Designing an antibody Fv against a YueH-like protein

The target is a YueH-like protein from Bacillaceae, and the sequence used here may be one domain of it. The site is mostly helical, with a few strand residues, and mixes hydrophobic side chains with charged ones.

Target sequence: MKTRKSVVDGHELKIFLHENKKEELVLIAIPELEWSYALTYEEISNDFALLTESRMKERGIDSHEAAGFALRLLQWIREM

Starting antibody Fv: VH: QVQLVQSGAEVKKPGASVKVSCKASGYTLTSIFIHWVRQAPGQGLEWMGRIILDDGETKYAPRLQDRVTMTRDTSTSTVYMELSSLRSEDTAVYYCARDGLRSLTLEYWGQGTTVTVSS VL: DVVMTQSPLSLPVTLGQPASISCKSSQSLVDHLGFTLLNWFQQRPGQSPRRLIYEGSRRDSGVPDRFSGSGSGTDFTLKISRVEAEDVGVYYCMQDTPESATFGQGTRLEIK

Folding the sequences together gives this model.
Amino acid sequence: MKTRKSVVDGHELKIFLHENKKEELVLIAIPELEWSYALTYEEISNDFALLTESRMKERGIDSHEAAGFALRLLQWIREM
Amino acid sequence: QVQLVQSGAEVKKPGASVKVSCKASGYTLTSIFIHWVRQAPGQGLEWMGRIILDDGETKYAPRLQDRVTMTRDTSTSTVYMELSSLRSEDTAVYYCARDGLRSLTLEYWGQGTTVTVSS
Amino acid sequence: DVVMTQSPLSLPVTLGQPASISCKSSQSLVDHLGFTLLNWFQQRPGQSPRRLIYEGSRRDSGVPDRFSGSGSGTDFTLKISRVEAEDVGVYYCMQDTPESATFGQGTRLEIK
């Protein structure tokens, strides 16, 4: 499991990332936003940035900040 | 608007060190990668390494890892690249580059910093 | 280490004609998530490089639609459908894995 820190739209976030390669899943948990997601490899490879951005905007995160953060998460997942 | 502004040209002797700065502005994301790429006169592009602005994690090109150090100052959004034990073949233009706002790697480039190593 | 090999290294082209640049990698550039880790850059004389194409085929904002990227795995192509005078410069492919980035040798495009 990987832990990352980021500031997104003025929020200090701790991000927990876990990859289950057997099930082709990535788990993302962000306690400060009180949410977590299990994303399939298909979800990540197709529209991950749009999917993540949409979920973050539902939490009131600015759209530019949400889009930028979604790309950062993608890069962190690629580094796993 | 994202901008990368680099420090000015340097002239060095063999065996010295050089430290080039790159100041990022125009967007406040702290989880960005800053890459360094150099170009010797008349030659192609060579990736030197990258640093993550928020935690300072680095990865360096294997050919350079013994001589390159990258650091950052998050309070000024500035990244530094230091190359030690300079040789004449280190004469090049040194670029910093960063991730885009909606895309991965190397969308925005600095203006370049010329480093000349001569005896 | 990933080796990126471009061809041709010099490409003289008549204005208005198509141009095609090949880039080959020593290993697959498709990661375990299905992303293509291949980018194309243009460097006009005396300027910093500019990204044209990312993820193998996606055009950057402001890049004319006469530029297109294609390919997958280890073989990639940048095409210019109709070369214009402003297209003179050197074109680089680049791969970026989590460990490193590697550029091809560059292709110098010239108007003949």
């Amino acid at each position: 499991m990987k832990t990352r820190k980021s500031v997104v739209d003025g929020h200090e976030l701790k991000i927990f990332l876990h990859e289950n390669k057997k099930e082709e899943l990535v788990l993302i948990a962000i306690p400060e936003l009180e949410w977590s997601y299990a994303l399939t490899y298909e979800e990540i490879s197709n529209d991950f940035a749009l999917l993540t951005e949409s979920r973050m905007k539902e939490r009131g995160i600015d759209s530019h900040e949400a889009a930028g953060f979604a790309l950062r998460l993608l890069q962190w997942i690629r580094e796993m | 608007q994202v901008q990368l502004v680099q420090s000015g040209a340097e002239v060095k002797k063999p065996g010295a060190s050089v430290k080039v700065s790159c100041k990022a502005s125009g967007y406040t994301l702290t989880s960005i990668f800053i890459h360094w790429v150099r170009q010797a006169p008349g030659q192609g592009l060579e990736w030197m390494g990258r640093i993550i602005l928020d935690d300072g994690e680095t990865k360096y090109a294997p050919r350079l890892q013994d001589r390159v150090t990258m650091t950052r100052d998050t309070s000024t959004s500035t990244v530094y690249m230091e190359l030690s034990s300079l040789r004449s073949e280190d004469t090049a233009v040194y670029y910093c580059a960063r991730d885009g706002l909606r895309s991965l790697t190397l969308e925005y480039w600095g203006q370049g910093t010329t480093v000349t190593v001569s005896s | 280490d990933v080796v990126m090999t471009q061809s041709p290294l010099s490409l003289p082209v008549t204005l208005g004609q198509p141009a095609s640049i090949s880039c080959k990698s020593s290993q697959s550039l498709v990661d375990h998530l299905g992303f293509t880790l291949l980018n194309w850059f243009q460097q006009r004389p005396g300027q910093s490089p500019r990204r044209l194409i990312y993820e193998g085929s996606r055009r950057d904002s402001g890049v004319p639609d006469r530029f297109s990227g294609s390919g997958s795995g280890t073989d990639f192509t940048l095409k210019i459908s109709r070369v214009e005078a402003e297209d003179v410069g050197v074109y680089y492919c680049m791969q970026d894995t989590p460990e490193s980035a590697t550029f091809g040798q560059g292709t110098r495009l010239e108007i003949k």

Every structure here is a computed model, and every verdict on binding is a prediction, not a measurement. Residues are numbered sequentially along each chain, not by an antibody scheme. Binder residues are marked heavy-chain or light-chain, and each round starts from the best design so far.

Round 1 examines heavy-chain S31G in CDR-H1, where the serine hydrogen-bonds to target S6, makes a backbone hydrogen bond to target R72, and rests against R72 and W76. Predicted binding is essentially unaffected, and the mutation is not kept. Glycine only grazes target R72, and heavy-chain L104 loses contact with target L71. The serine's contacts apparently add little net benefit, perhaps because water can supply similar hydrogen bonds.

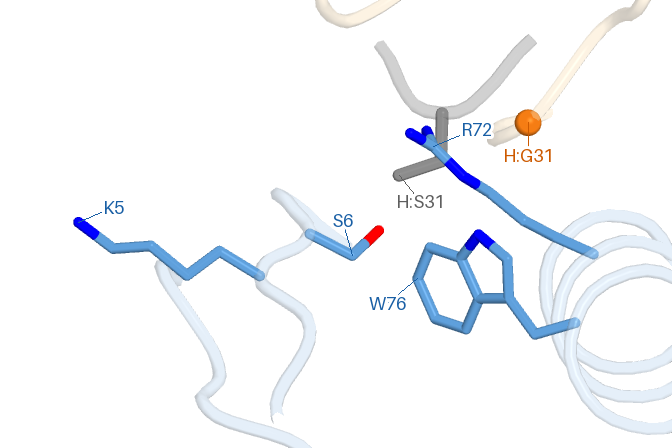
Heavy-chain S31G beside target K5, S6, R72 and W76, with the old side chain gray, the new one orange and target residues blue. The close-ups each come from a single predicted structure, whose polar contacts are dashed; the text follows the consensus of the predictions, so the two can differ.

Round 2 tries heavy-chain D99K in CDR-H3, replacing an aspartate that forms a salt bridge with target R72. Compared with the best design so far, it produces looser predicted binding and is dropped. The variant cannot be placed reliably on the target, so its contacts are unknown. A plausible cause is that lysine brings a positive charge toward a positive arginine.

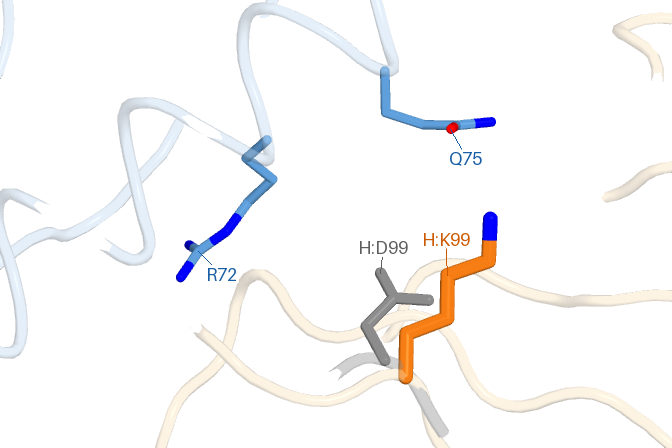
Heavy-chain D99K with target R72 and Q75.

Round 3 combines heavy-chain I52V + light-chain L33F. The isoleucine, in CDR-H2, just brushes target R4, while the leucine, in CDR-L1, lies against target Y41, I44, I77 and R78. With this pair, the binder is predicted to bind more avidly, and both mutations are carried forward. The phenylalanine keeps the leucine's partners and adds target V26. The valine settles against target R72, although heavy-chain S31 loses its backbone hydrogen bond there. Fuller coverage of a hydrophobic patch could explain the gain, but neither mutation can be credited alone.

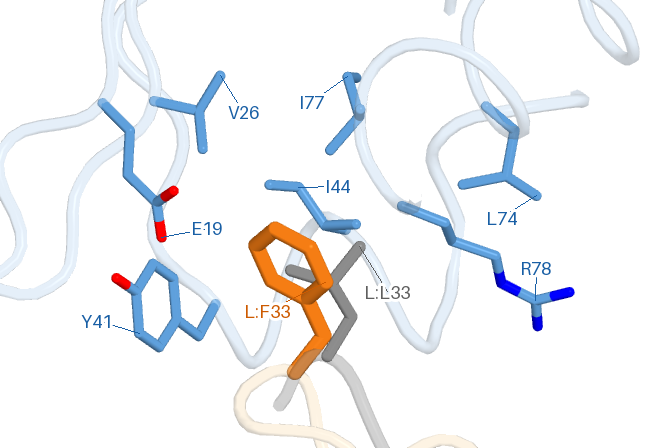
Light-chain L33F among target E19, V26, Y41, I44, L74, I77 and R78.

Round 4 makes heavy-chain G100L + light-chain H32K. The CDR-H3 glycine scarcely meets target L71, and the CDR-L1 histidine hydrogen-bonds to target E19 and leans on Y41. This form grips the target about as tightly in the model and is set aside. The lysine keeps target Y41, forms a salt bridge with E19 and hydrogen-bonds to the backbone of M80, but sits near the positive K21. The leucine finds no stable partner, heavy-chain R102 loses its salt bridge to target E53, and heavy-chain L104 leaves target R78. Gains and losses may cancel.

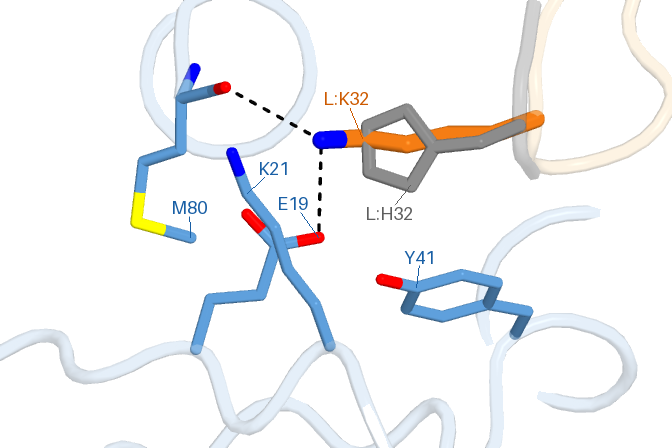
Light-chain H32K with target E19, K21, Y41 and M80.

Round 5 turns to heavy-chain T30S in CDR-H1, where the threonine lightly touches target V7 and E65. The variant is expected to bind about as well as the best design so far and is not retained. Serine gains a hydrogen bond to the backbone of target V7, which may only repay the cost of displacing water.

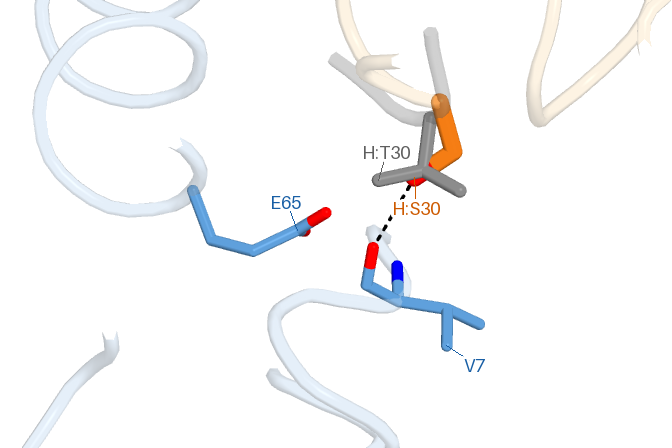
Heavy-chain T30S with target V7 and E65.

Round 6 examines light-chain L37F in CDR-L1, whose leucine hardly reaches target R78. Predicted binding is enhanced, and the mutation is kept. The ring now lies against target R78, and light-chain F33 gains contact with target E19. An aromatic face suits arginine's flat, charged end, so the gain may come from that pairing or from a small adjustment of the loop.

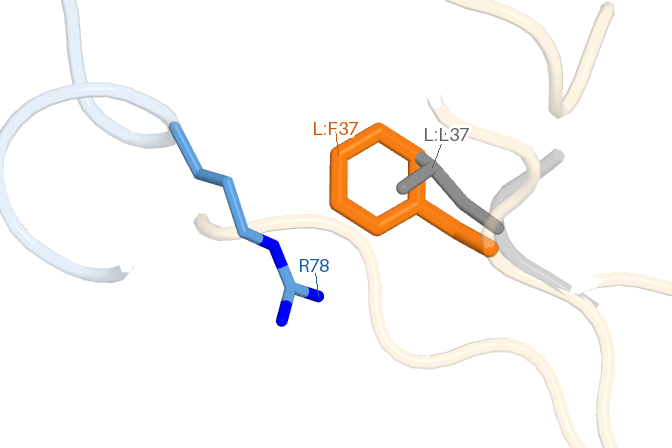
Light-chain L37F with target R78.

Round 7 tries light-chain F33M + F37Q. The first ring contacts target E19, V26, Y41, I44 and I77, with a backbone hydrogen bond from that residue to S45, and the second covers target R78. The pair produces roughly equivalent predicted binding, so both phenylalanines stay. Methionine retains target Y41, I44, I77 and the hydrogen bond, glutamine only skims R78, and light-chain F35 loses target I44. The contacts do not explain why these losses cost so little, but the result cautions against treating either ring as essential.

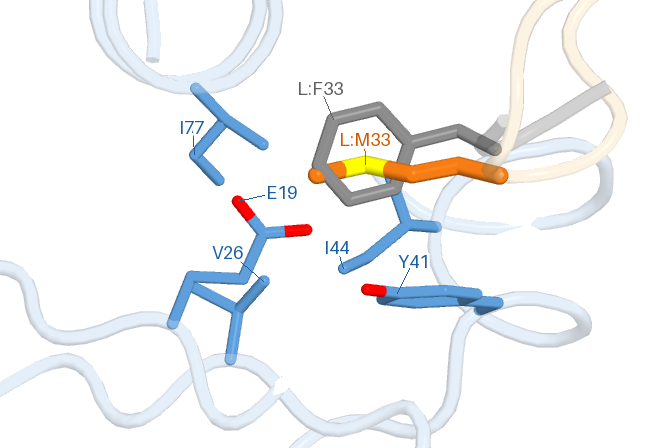
Light-chain F33M among target E19, V26, Y41, I44 and I77.

Round 8 makes heavy-chain D54E in CDR-H2, lengthening an aspartate that hydrogen-bonds to target S6. The prediction is that the binder may well bind just as before, and the mutation is left behind. Glutamate makes only glancing contact with target S6 and V7, which suggests that the hydrogen bond matters little.

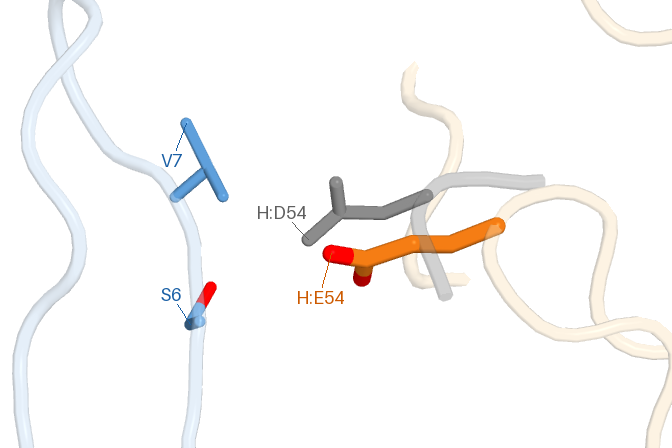
Heavy-chain D54E with target S6 and V7.

Round 9 pairs heavy-chain V52E + light-chain G34N. In the current model the valine lightly touches target R72, as the CDR-L1 glycine does target S45. This form is predicted to grip far less tightly and is discarded. No dependable bound arrangement emerges, so any explanation is tentative. Glutamate may be costly to bury, or asparagine may disturb a turn that needs glycine's flexibility.

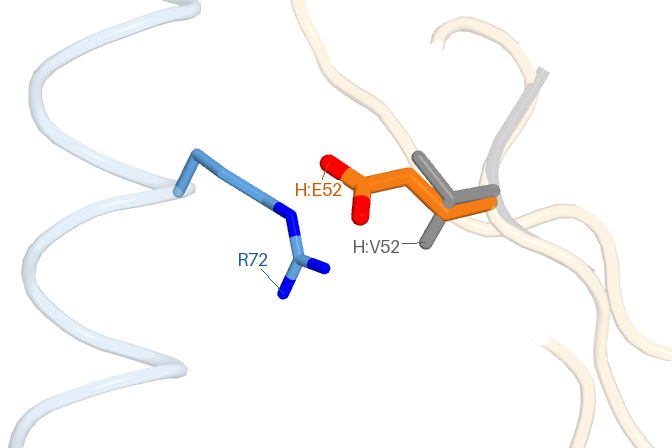
Heavy-chain V52E near target R72, with the variant laid onto the earlier design's pose.

Round 10 tests heavy-chain S103D in CDR-H3, where the serine grazes target L71. The variant is expected to bind more avidly than the best design so far and takes its place. Aspartate also only grazes target L71, and the differences lie elsewhere. Heavy-chain S31 meets target G68, heavy-chain K59 forms a salt bridge with target E79, and light-chain E55 replaces light-chain D96 as a salt-bridge partner of target R78. The benefit therefore seems indirect, perhaps a change in how the loops sit.

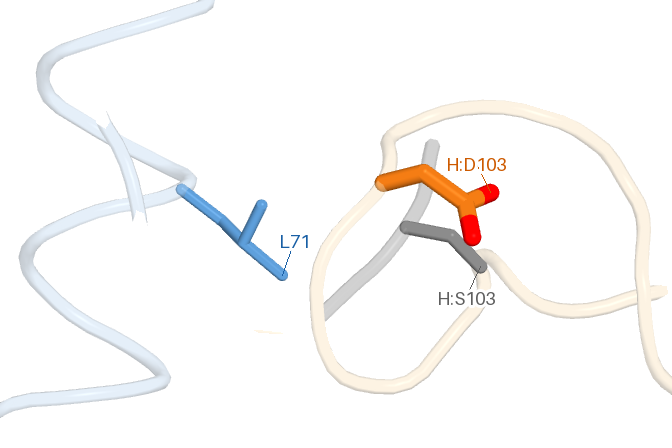
Heavy-chain S103D with target L71.

Round 11 examines heavy-chain K59R + L101F. The CDR-H2 lysine holds that salt bridge to target E79, and the CDR-H3 leucine brushes target L71. Predicted binding is diminished, and neither mutation is kept. Arginine preserves the bridge and phenylalanine still only brushes target L71, while heavy-chain F33 loses its packing against target R72. The added bulk may disturb neighbors without earning new contact, though either mutation could be responsible.

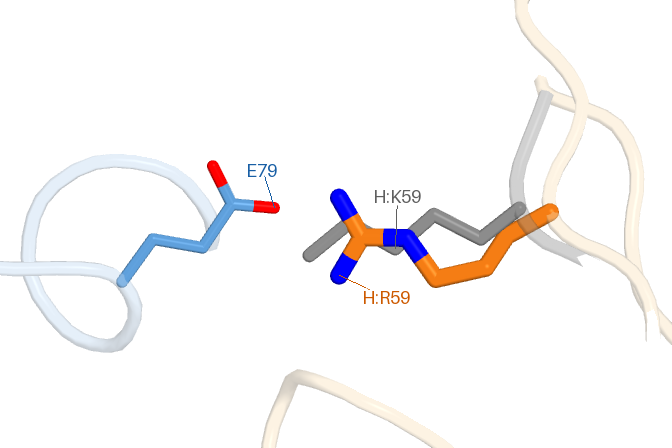
Heavy-chain K59R with target E79.

Round 12 returns to heavy-chain S31G, with the serine now resting on target G68. It produces predicted binding about equivalent to that of the best design so far, and serine stays. Glycine has only faint contact with target G68 and R72. In this setting too, the side chain appears dispensable.

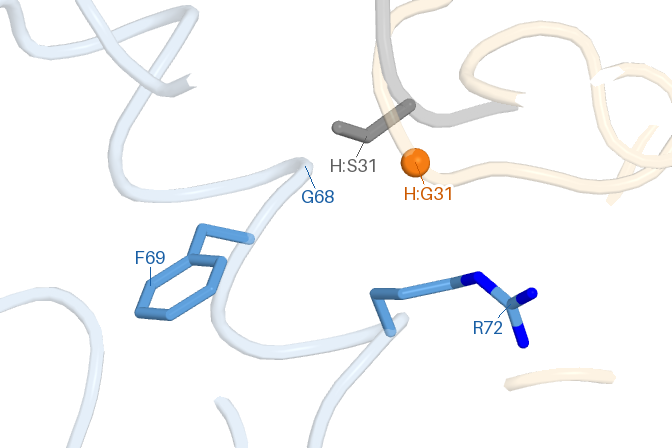
Heavy-chain S31G with target G68, F69 and R72.

Round 13 makes heavy-chain Y27N + light-chain H32A. The CDR-H1 tyrosine lies against target H64, while the histidine hydrogen-bonds to target E19 and contacts both E19 and Y41. With these mutations, the binder is predicted to bind less avidly, and they are dropped. Asparagine has no lasting contact, alanine scarcely reaches target Y41, and heavy-chain S31 leaves target G68. Removing the two rings probably costs useful packing and polar contact, in shares this round cannot separate.

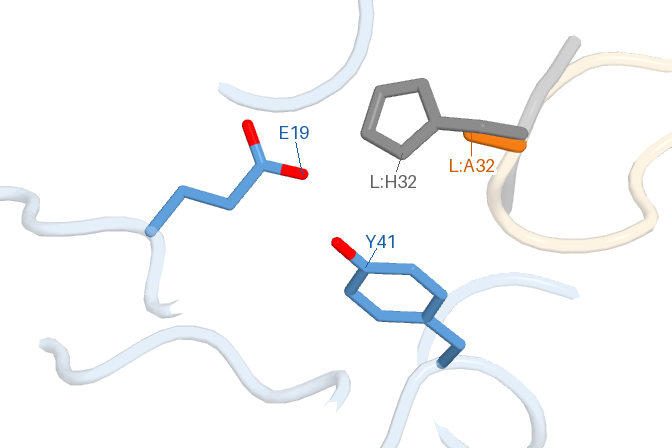
Light-chain H32A with target E19 and Y41.

Round 14 tries heavy-chain F33L + V52E. The CDR-H1 phenylalanine presses on target R72 and Q75, and the valine also sits against R72. This form grips less tightly in the model and is not kept. Leucine only skims target Q75, glutamate finds no steady partner, and the binder shifts. Light-chain D96 regains its bridge to target R78, but heavy-chain R50 and E57 lose theirs to target E79 and R72 respectively, and heavy-chain S31 leaves target G68. Both variants carrying heavy-chain V52E fare poorly, suggesting that nonpolar packing suits this position better than charge, although that mutation is never tested alone.

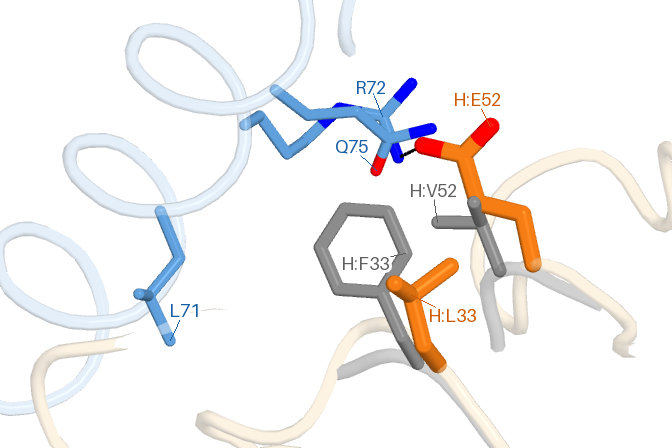
Heavy-chain F33L + V52E with target L71, R72 and Q75.

Round 15 combines heavy-chain S31G + D99N. The serine rests on target G68, and the aspartate, no longer bridging to target R72, just touches L71. The variant is expected to bind more avidly than the best design so far, and both mutations are carried forward. Glycine grazes target G68 and L71, and asparagine grazes L71. Nearby, heavy-chain T28 gains a hydrogen bond to target E65 and heavy-chain T30 settles onto target G68 and F69, while light-chain E55 loses its bridge to target R78. Since the glycine alone changes little in round 12, the asparagine seems to make the difference, at least alongside it. Removing an unpaired charge may let CDR-H1 seat more closely.

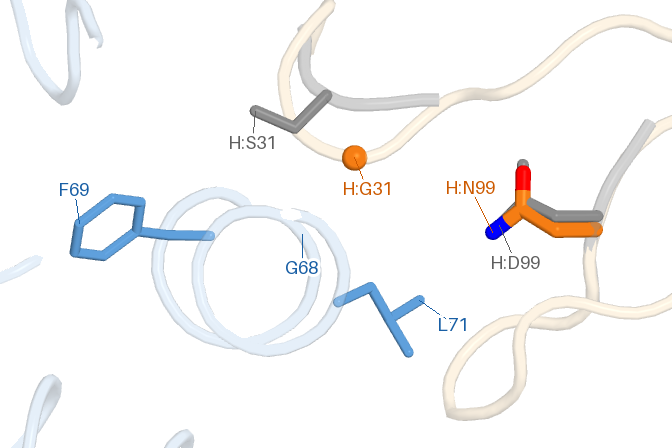
Heavy-chain S31G + D99N with target G68, F69 and L71.

Round 16 examines heavy-chain L104V + light-chain R58K. The CDR-H3 leucine spans target L71, L74, Q75 and R78, and the CDR-L2 arginine hydrogen-bonds to the backbone of target N46. Predicted binding is diminished, and the pair is dropped. Valine keeps only target L71, and lysine makes no stable contact. Light-chain F35 picks up target I44 and L74, while light-chain F33 loses target E19. Shorter reach at either or both mutated positions is the likely cause.

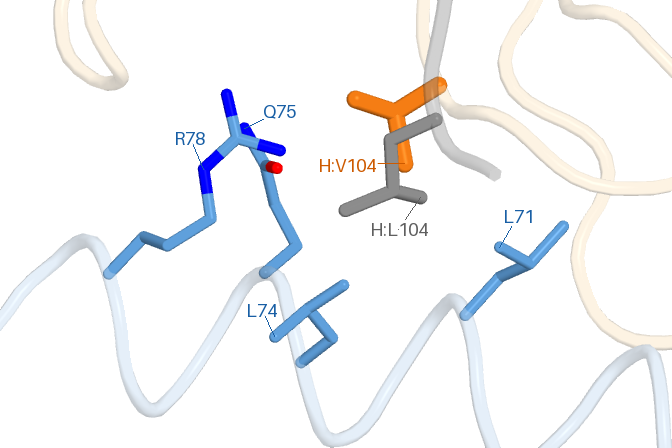
Heavy-chain L104V with target L71, L74, Q75 and R78.

The best design overall is the one from round 15, which is predicted to bind far better than the start and has a confidently modelled interface. It carries heavy-chain S31G + I52V + D99N + S103D and light-chain L33F + L37F.

Its sequence: VH: QVQLVQSGAEVKKPGASVKVSCKASGYTLTGIFIHWVRQAPGQGLEWMGRIVLDDGETKYAPRLQDRVTMTRDTSTSTVYMELSSLRSEDTAVYYCARNGLRDLTLEYWGQGTTVTVSS VL: DVVMTQSPLSLPVTLGQPASISCKSSQSLVDHFGFTFLNWFQQRPGQSPRRLIYEGSRRDSGVPDRFSGSGSGTDFTLKISRVEAEDVGVYYCMQDTPESATFGQGTRLEIK

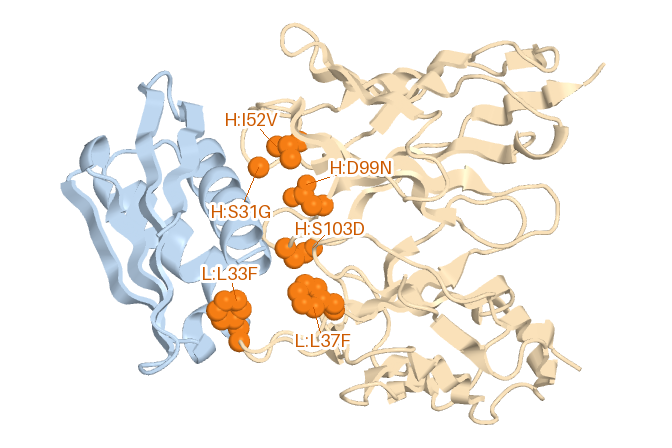
The whole final complex, with the target pale blue, the binder pale orange and side chains that differ from the start as orange spheres.

The predictions favor a binder that covers the target's hydrophobic patches and packs around its arginines. Light-chain position 33 suits a large nonpolar side chain against target Y41, I44 and I77, with a hydrogen-bond donor at light-chain 32 for target E19. Light-chain F35 and F37 lie against target R78, although methionine at light-chain 33 with glutamine at 37 is tolerated. On the heavy chain, the favored arrangement has F33 and a compact nonpolar residue at 52 against target R72, Y27 against target H64, and leucine's full reach at 104.

Salt bridges surround this packing: heavy-chain R50 and K59 with target E79, heavy-chain D55 and E57 with target R72, and heavy-chain R102 with target E53. The predictions also favor aspartate at heavy-chain 103 and neutral asparagine at 99 alongside glycine at 31, though these hardly touch the target. They argue against lysine at heavy-chain 99 and, on the weaker evidence of paired mutations, against glutamate at heavy-chain 52, extra bulk at heavy-chain 59 and 101, and trimming heavy-chain Y27, F33 or L104 or light-chain H32 or R58.